Nanobody substitutions at an interface with SdhE

The target was the FAD assembly factor SdhE from a Rhodospirillaceae bacterium.

Target sequence: MPAPLDIRRRQVRFRCWHRGTREMDLLLGRFADEHLVDLTEEGLGQLEALLEAPDPQLYAWYSGREPVPATYDTFVMRLFKNFRFTPPQP

Starting nanobody, numbered sequentially along the chain: EVQLVESGGGTVQPGGSLRLSCEVSGTGFRFLLYGWDRQAPGKQRELVATISKGGSINYADSVKGRFAISRDKDKNTVYLEMNNLKPEDTAVYYCDVMALDLRTGKYGESWGQGTQVTVSS

The predicted pose of the binder on its target:
Amino acid sequence: MPAPLDIRRRQVRFRCWHRGTREMDLLLGRFADEHLVDLTEEGLGQLEALLEAPDPQLYAWYSGREPVPATYDTFVMRLFKNFRFTPPQP
Amino acid sequence: EVQLVESGGGTVQPGGSLRLSCEVSGTGFRFLLYGWDRQAPGKQRELVATISKGGSINYADSVKGRFAISRDKDKNTVYLEMNNLKPEDTAVYYCDVMALDLRTGKYGESWGQGTQVTVSS
């Protein structure tokens, strides 16, 4: 059964911050902190689906090294491809 | 229904500065991400800078340290301050916004008509 929307948001944030590498944690975690509050249920579902892809594949799409398949070419994916973050200061 | 009006473009010599402005309007939309893209003749459009609704800022590597994006929430206006301009910065600059249409629940992206920036030696 799907969890209530607020629980789903917290779960998605956790998934974004715990990818297993510092680079992917920061990229997806910062993206989530910036955009999750503004996603509707449709947008949250798009992000949930995107997070099921293996991280090397997701990064290849993000970076433009590989084209985004039509099934993943969602608004959230386009928002993600436009996302950049400033690394923590030294 | 989303309207974006860019201004501030022009011709400058290398090392010069310009400030672009973009007024964003549209009843019934929630604006999520504001940005500037550019397209030089014969080239693909490229991201220049973005600023989110919450103030998070990102830049393309090619402009980092030279360009600054900012936003006036009261006027719903996005700015791009461009410093130390180079000939490779010559392009049409487009203001762009990613938004949720509250009437339909659908997301979308909109661009303005663009403003020309020319850096000539």
């Amino acid at each position: 059964m799907p969890a209530p929307l607020d629980i789903r948001r917290r779960q998605v944030r956790f998934r974004c911050w715990h990818r297993g590498t510092r680079e992917m944690d920061l990229l997806l975690g910062r993206f989530a902190d910036e955009h999750l509050v503004d996603l509707t249920e449709e947008g949250l579902g798009q992000l949930e689906a995107l997070l099921e892809a293996p991280d090397p594949q997701l990064y290849a799409w993000y970076s433009g090294r590989e084209p985004v398949p039509a099934t993943y070419d969602t608004f959230v994916m386009r928002l993600f491809k436009n996302f950049r973050f400033t690394p923590p200061q030294p | 229904e989303v309207q974006l009006v860019e201004s501030g473009g022009g011709t400058v010599q290398p090392g010069g500065s310009l400030r672009l402005s973009c007024e964003v309007s549209g009843t019934g939309f929630r604006f999520l991400l504001y940005g500037w893209d550019r397209q030089a003749p014969g080239k693909q459009r490229e991201l220049v800078a973005t600023i989110s609704k919450g103030g998070s800022i990102n830049y393309a590597d090619s402009v980092k340290g030279r360009f600054a994006i900012s936003r006036d929430k009261d006027k719903n206006t996005v700015y791009l301050e461009m410093n130390n301009l180079k000939p490779e910065d010559t392009a049409v600059y487009y203001c762009d916004v990613m938004a949720l249409d509250l009437r339909t629940g659908k997301y979308g992206e909109s661009w303005g008509q663009g403003t020309q920036v020319t850096v000539s030696s």

None of these binders was made or assayed; all structures and binding effects are computed predictions.

Trial 1 made the substitutions K53S/N58Y in the nanobody's CDR2, where K53 formed a salt bridge with target D38 and N58 rested against target R84. The variant scored below the starting design, which remained the current lead. No reliable binding pose emerged. Losing the charge pair or adding a bulky ring could each have been responsible.

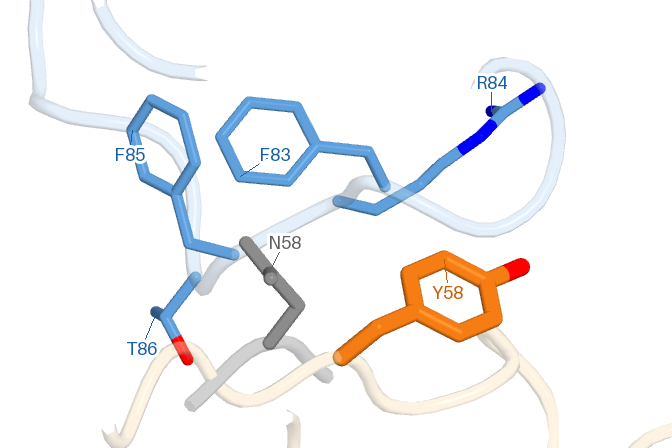
N58Y near target F83, R84, F85 and T86, with the old side chain in gray, the new one in orange and target residues in blue. Each close-up shows one of several predicted models, with close polar atoms joined by dashes; the discussion ignores those that don't recur across predictions.

Trial 2 introduced M98L/Y107P in CDR3. M98 lay against F75, R78 and L79 on a target helix, while Y107 hydrogen-bonded to target T40 and touched target G43 and F75. The pair was predicted to be harmless but offered no gain, and was not kept. L98 retained methionine's partners, whereas P107 touched only target F75. New contacts elsewhere, from binder R30, L32 and S56 to target D38, L79 and R84 respectively, may have offset the lost hydrogen bonds.

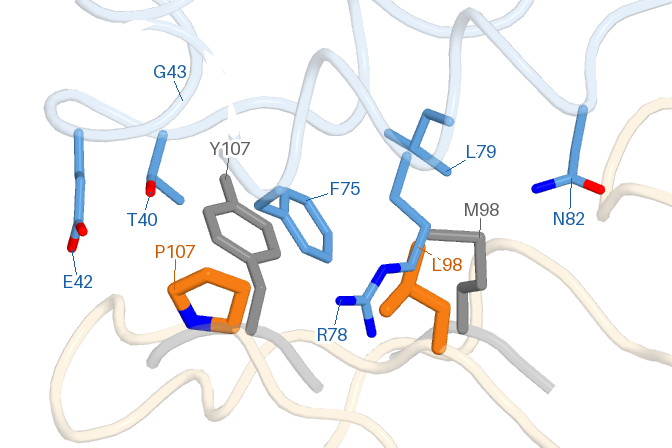
M98L/Y107P with target T40, G43, F75, R78 and L79.

Trial 3 tested S52R in CDR2, replacing a serine that hydrogen-bonded to target E34. This variant underperformed the current lead in silico and could not be placed on the target with confidence. Arginine might seem a natural partner for glutamate, but there was probably too little room for it where the short hydroxyl side chain had fitted.

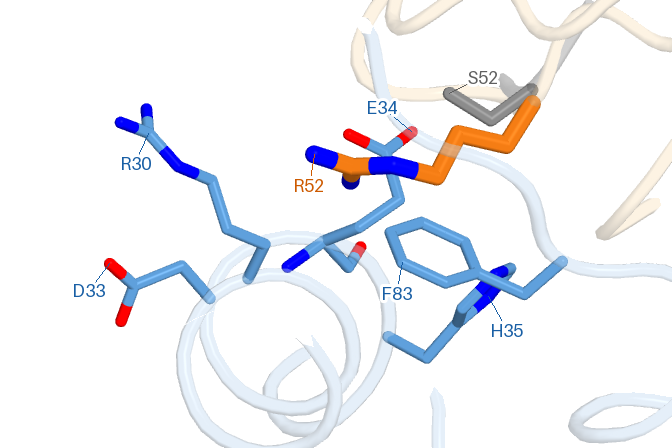
S52R, laid onto the earlier design's pose, near target R30, E34, H35 and F83.

Trial 4 combined G105I/Y107W in CDR3. G105 only grazed target E42, while Y107 made its hydrogen bonds to target T40. The combination was predicted to be harmful, and its pose was uncertain. Tryptophan is larger than tyrosine and lacks the hydroxyl, and isoleucine restricts a backbone that glycine leaves flexible, so either might have disturbed the loop.

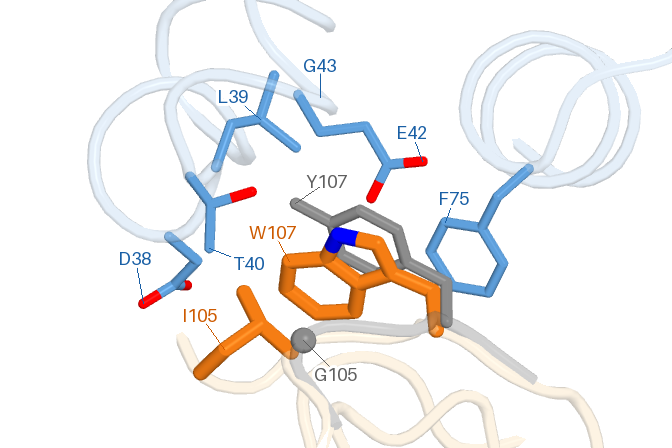
G105I/Y107W, laid onto the earlier design's pose, near target T40, E42, G43 and F75.

In trial 5, S52K/I57F changed the CDR2 serine bonded to target E34 and an isoleucine that scarcely reached target R84. The result scored below the current lead, with no dependable pose. Lysine may have met the same crowding proposed for arginine, although its effect could not be separated from that of F57.

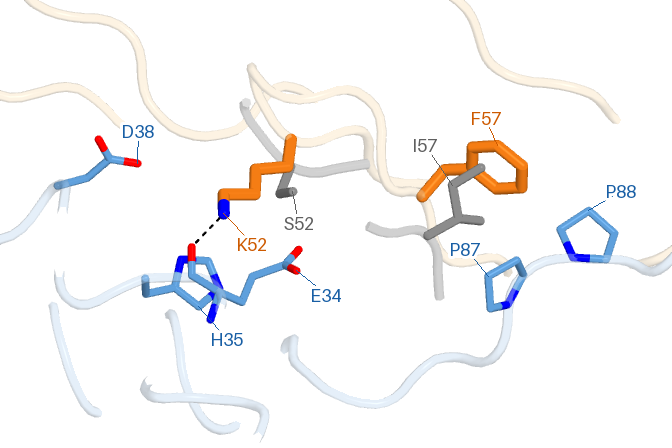
S52K/I57F with target E34, H35, D38, P87 and P88.

Trial 6 paired a CDR2 and a CDR3 substitution, S56F/A99L. S56 made only marginal contact with target E34 and F83, as did A99 with target F75. The variant outperformed the starting design in silico and became the current lead. F56 now packed against target E34, F83 and F85, while L99 stayed peripheral. In CDR1, binder R30 gained a salt bridge to target D38, and L32 reached target L79. An aromatic ring meeting two phenylalanines of the target loop was the likeliest explanation, though this trial did not isolate it.

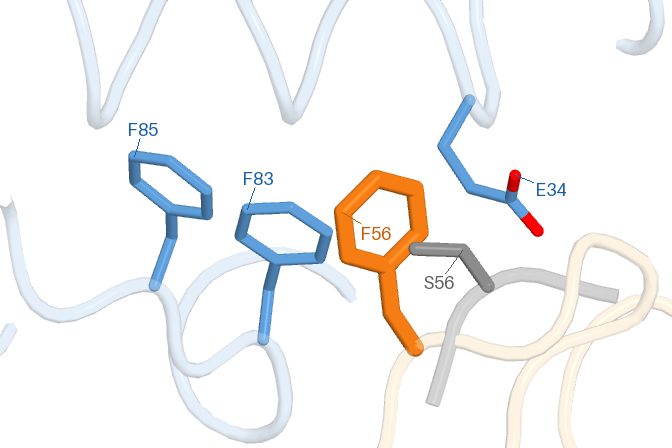
S56F beside target E34, F83 and F85.

Trial 7 applied S52H/M98K to the current lead, altering the partner of target E34 and the methionine against target F75, R78 and L79. It scored far below the current lead and gave no trustworthy pose. Histidine may have been too large at position 52, and lysine would have brought a positive charge to a mostly hydrophobic patch beside target R78.

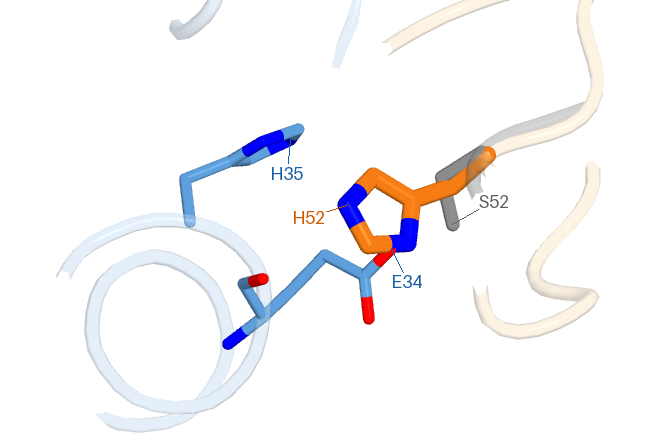
S52H, laid onto the earlier design's pose, beside target E34 and H35.

Trial 8 made L33Y/Y107S. L33 in CDR1 touched target N82, and Y107 spanned target T40, G43 and F75. The pair was predicted to be very harmful, leaving the binding geometry unresolved. Serine probably could not reach tyrosine's partners, but the ring had been lost without penalty in trial 2, so added bulk at position 33 may also have mattered.

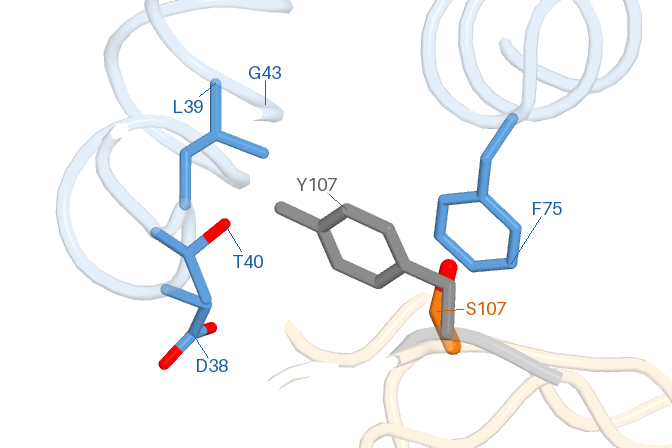
Y107S, laid onto the earlier design's pose, near target T40, G43 and F75.

Trial 9 introduced S52R/L100F, replacing the serine at target E34 and a CDR3 leucine that leaned on target T40. In silico, the variant underperformed the current lead by a wide margin. Its pose was too uncertain to read contacts from. S52R had been unfavorable alone and probably contributed again, while the part played by F100 remained unknown.

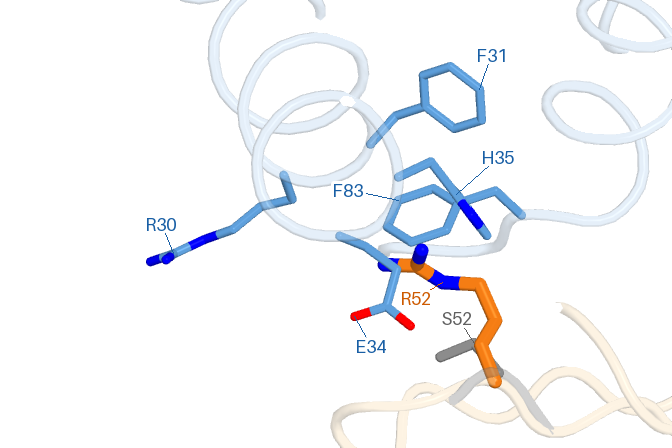
S52R, laid onto the earlier design's pose, near target F31, E34, H35 and F83.

Trial 10 tested I57Y/G108A. I57 in CDR2 only brushed target R84, and G108 in CDR3 did the same to target F75. The pair was predicted to be helpful and was carried forward into the current lead. Y57 lay against target P88, whereas A108 still made little contact. Aromatic rings pack well on proline, which could explain the gain, although alanine might also have steadied CDR3.

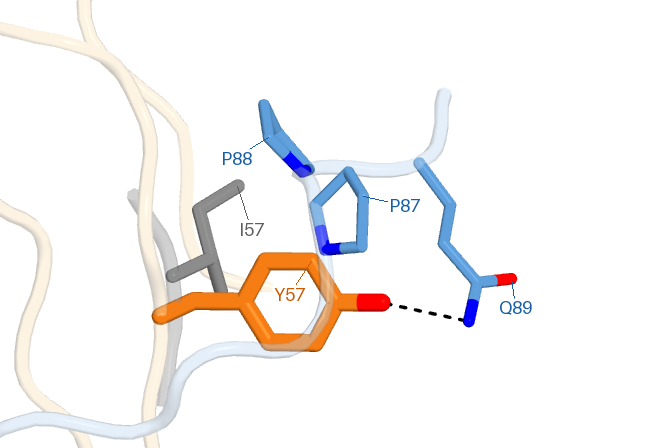
I57Y beside target P87, P88 and Q89.

Trial 11 made the single CDR2 substitution N58S. In the current lead, N58 both touched and hydrogen-bonded to target R84. The serine variant scored below that design. S58 kept the contact but lost the hydrogen bond, and a new bond from the backbone of binder Y57 to target T86 apparently did not make up for it.

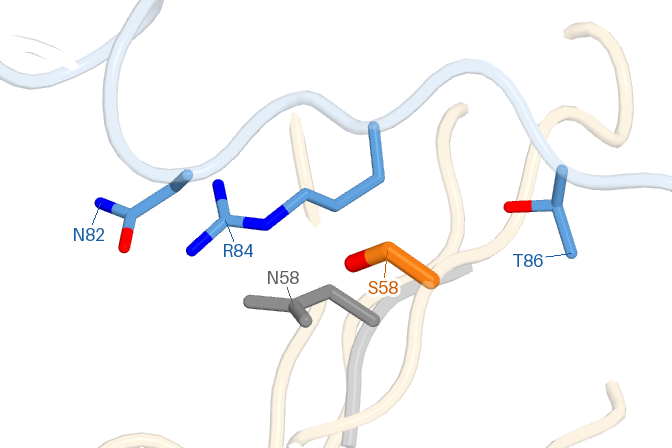
N58S with target N82, R84 and T86.

In trial 12, L100Y/Y107I changed two CDR3 residues that met target T40, the leucine by packing and the tyrosine by hydrogen bonding. The variant heavily underperformed the current lead in silico, and no convincing pose was found. Isoleucine has no hydroxyl to offer, and a tyrosine at position 100 may have crowded the site instead of replacing the one removed.

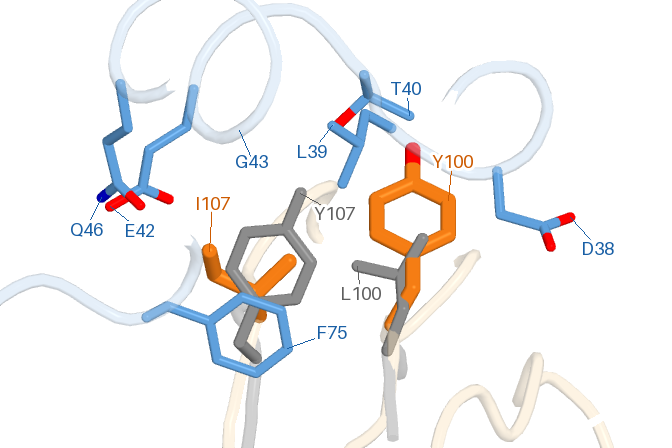
L100Y/Y107I with target D38, T40, G43 and F75.

Trial 13 tested N58G, removing the side chain that hydrogen-bonded to target R84. It scored far above the current lead and took its place. G58 itself hardly contacted R84, but neighboring Y57 now formed backbone-to-backbone hydrogen bonds with target R84 and T86, and binder F56 gained contact with target P88. Glycine's flexibility and lack of a side chain probably let CDR2 pair with the target loop like adjacent strands in a sheet. Serine, though small, had given up the R84 hydrogen bond without achieving this pairing.

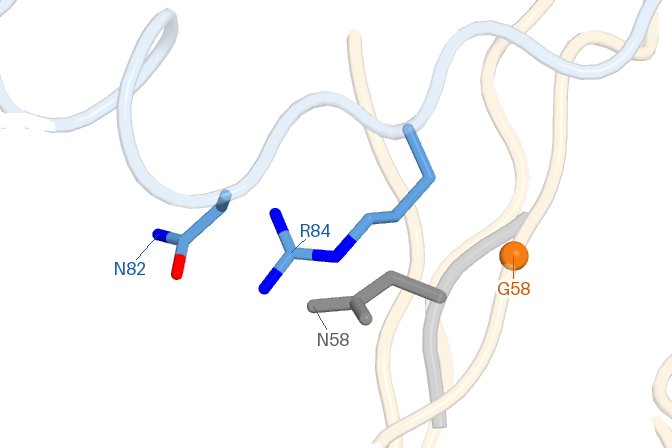
N58G beside target N82 and R84.

Trial 14 made F56L in CDR2, where the ring by now contacted target R30, E34, F83, F85, P87 and P88. The substitution was predicted to be harmful. L56 retained only target F83, and binder Y57 lost its backbone bond to target R84. Hydrophobic character alone seemed insufficient at a site that accommodated a broad, flat ring.

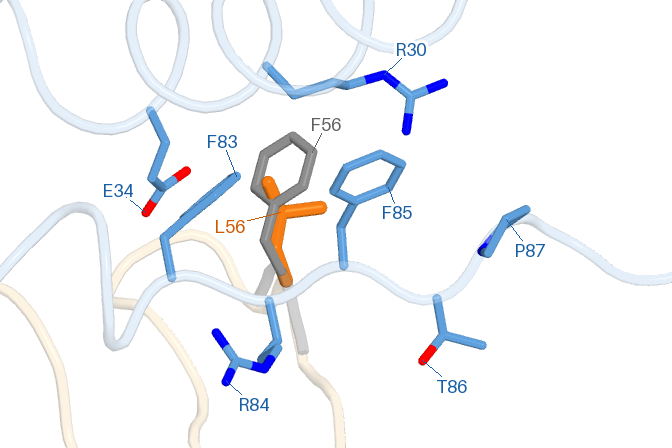
F56L among target R30, E34, F83, R84, F85 and P87.

Trial 15 combined S52Y/Y57T in CDR2. S52 was bonded to target E34, while Y57 paired its backbone with target R84 and T86 and packed against the latter. The variant scored far below the current lead and lacked a credible pose. Threonine can in principle make the same backbone bonds, so bulk at position 52 was a plausible cause, but loss of the Y57 ring could not be excluded.

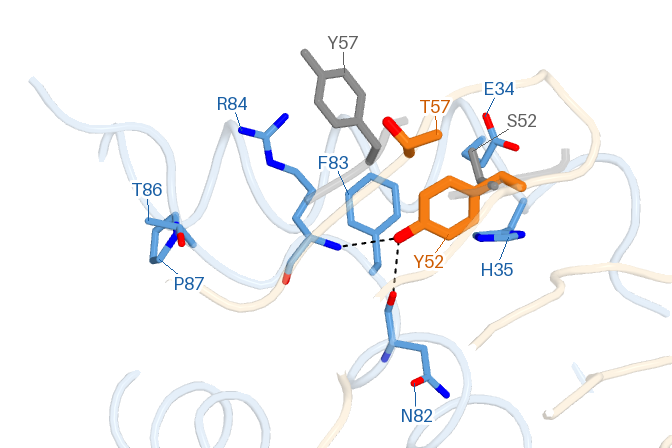
S52Y/Y57T with target E34, H35, R84 and T86.

Trial 16 introduced F56A, trimming to a methyl group the ring that lay between target R30 and E34 and the target loop. This variant underperformed the current lead in silico. Like leucine, A56 touched only target F83, supporting the inference that phenylalanine's large contact surface was what mattered.

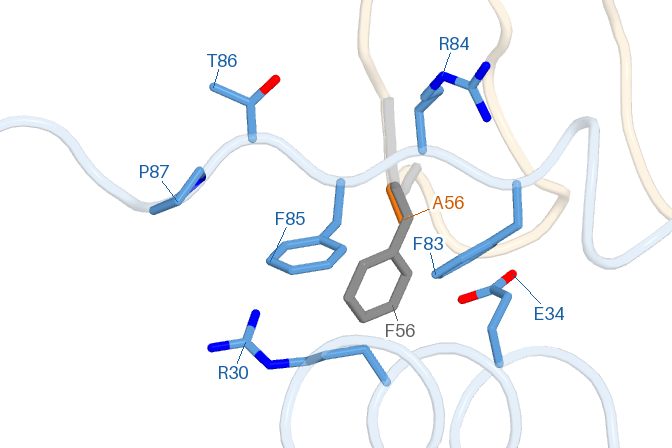
F56A among target R30, E34, F83, F85 and P87.

Trial 17 tested L32Y in CDR1, where leucine sat against target D38, F75 and L79. It scored about level with the current lead and was not adopted. Y32 kept those partners, added target H35 and L39, and hydrogen-bonded to the backbone of target D38, while binder Y107 gained packing against target T40. However, binder R30 traded its salt bridge with D38 for a hydrogen bond to that residue's backbone, and M98 lost contact with target N82. The gains and losses may have cancelled.

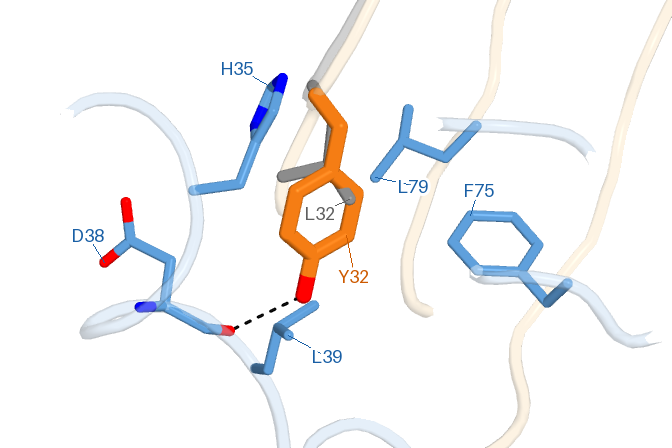
L32Y with target H35, D38, L39, F75 and L79.

The best design overall came from trial 13 and carried S56F/I57Y/N58G/A99L/G108A. It scored far above the starting nanobody, with a confidently predicted interface.

Final sequence: EVQLVESGGGTVQPGGSLRLSCEVSGTGFRFLLYGWDRQAPGKQRELVATISKGGFYGYADSVKGRFAISRDKDKNTVYLEMNNLKPEDTAVYYCDVMLLDLRTGKYAESWGQGTQVTVSS

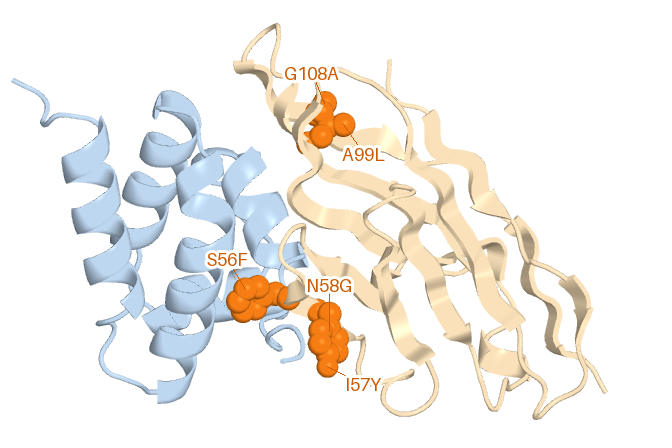
The whole final complex, with the target in pale blue, the binder in pale orange and side chains that differ from the start as orange spheres.

Against this target, the predictions favored a CDR2 lying closely along the target loop from F83 to P88. That called for phenylalanine at binder position 56 and glycine at 58, with the backbone of Y57 pairing with target R84 and T86. They also favored keeping a small hydrogen-bonding serine at 52 beside target E34. Positive side chains at binder positions 30 and 53 complemented target D38.

On the target helix bearing F75, R78 and L79, the modelled interface used hydrophobic binder residues at 32, 33 and 98, with a salt bridge from E109 to target R78. Tyrosine was tolerated at 32, as was leucine at 98 together with proline at 107. Binder L100 and Y107 covered target T40, while L99 and A108 had no demonstrated role of their own.

The predictions argued most directly against arginine at 52, leucine or alanine at 56, and serine at 58. Less certainly, because the evidence came from paired substitutions, they discouraged other large residues at 52, loss of the charge at 53, lysine at 98, aromatic rings at 33, 58 or 100, and tryptophan, serine or isoleucine at 107.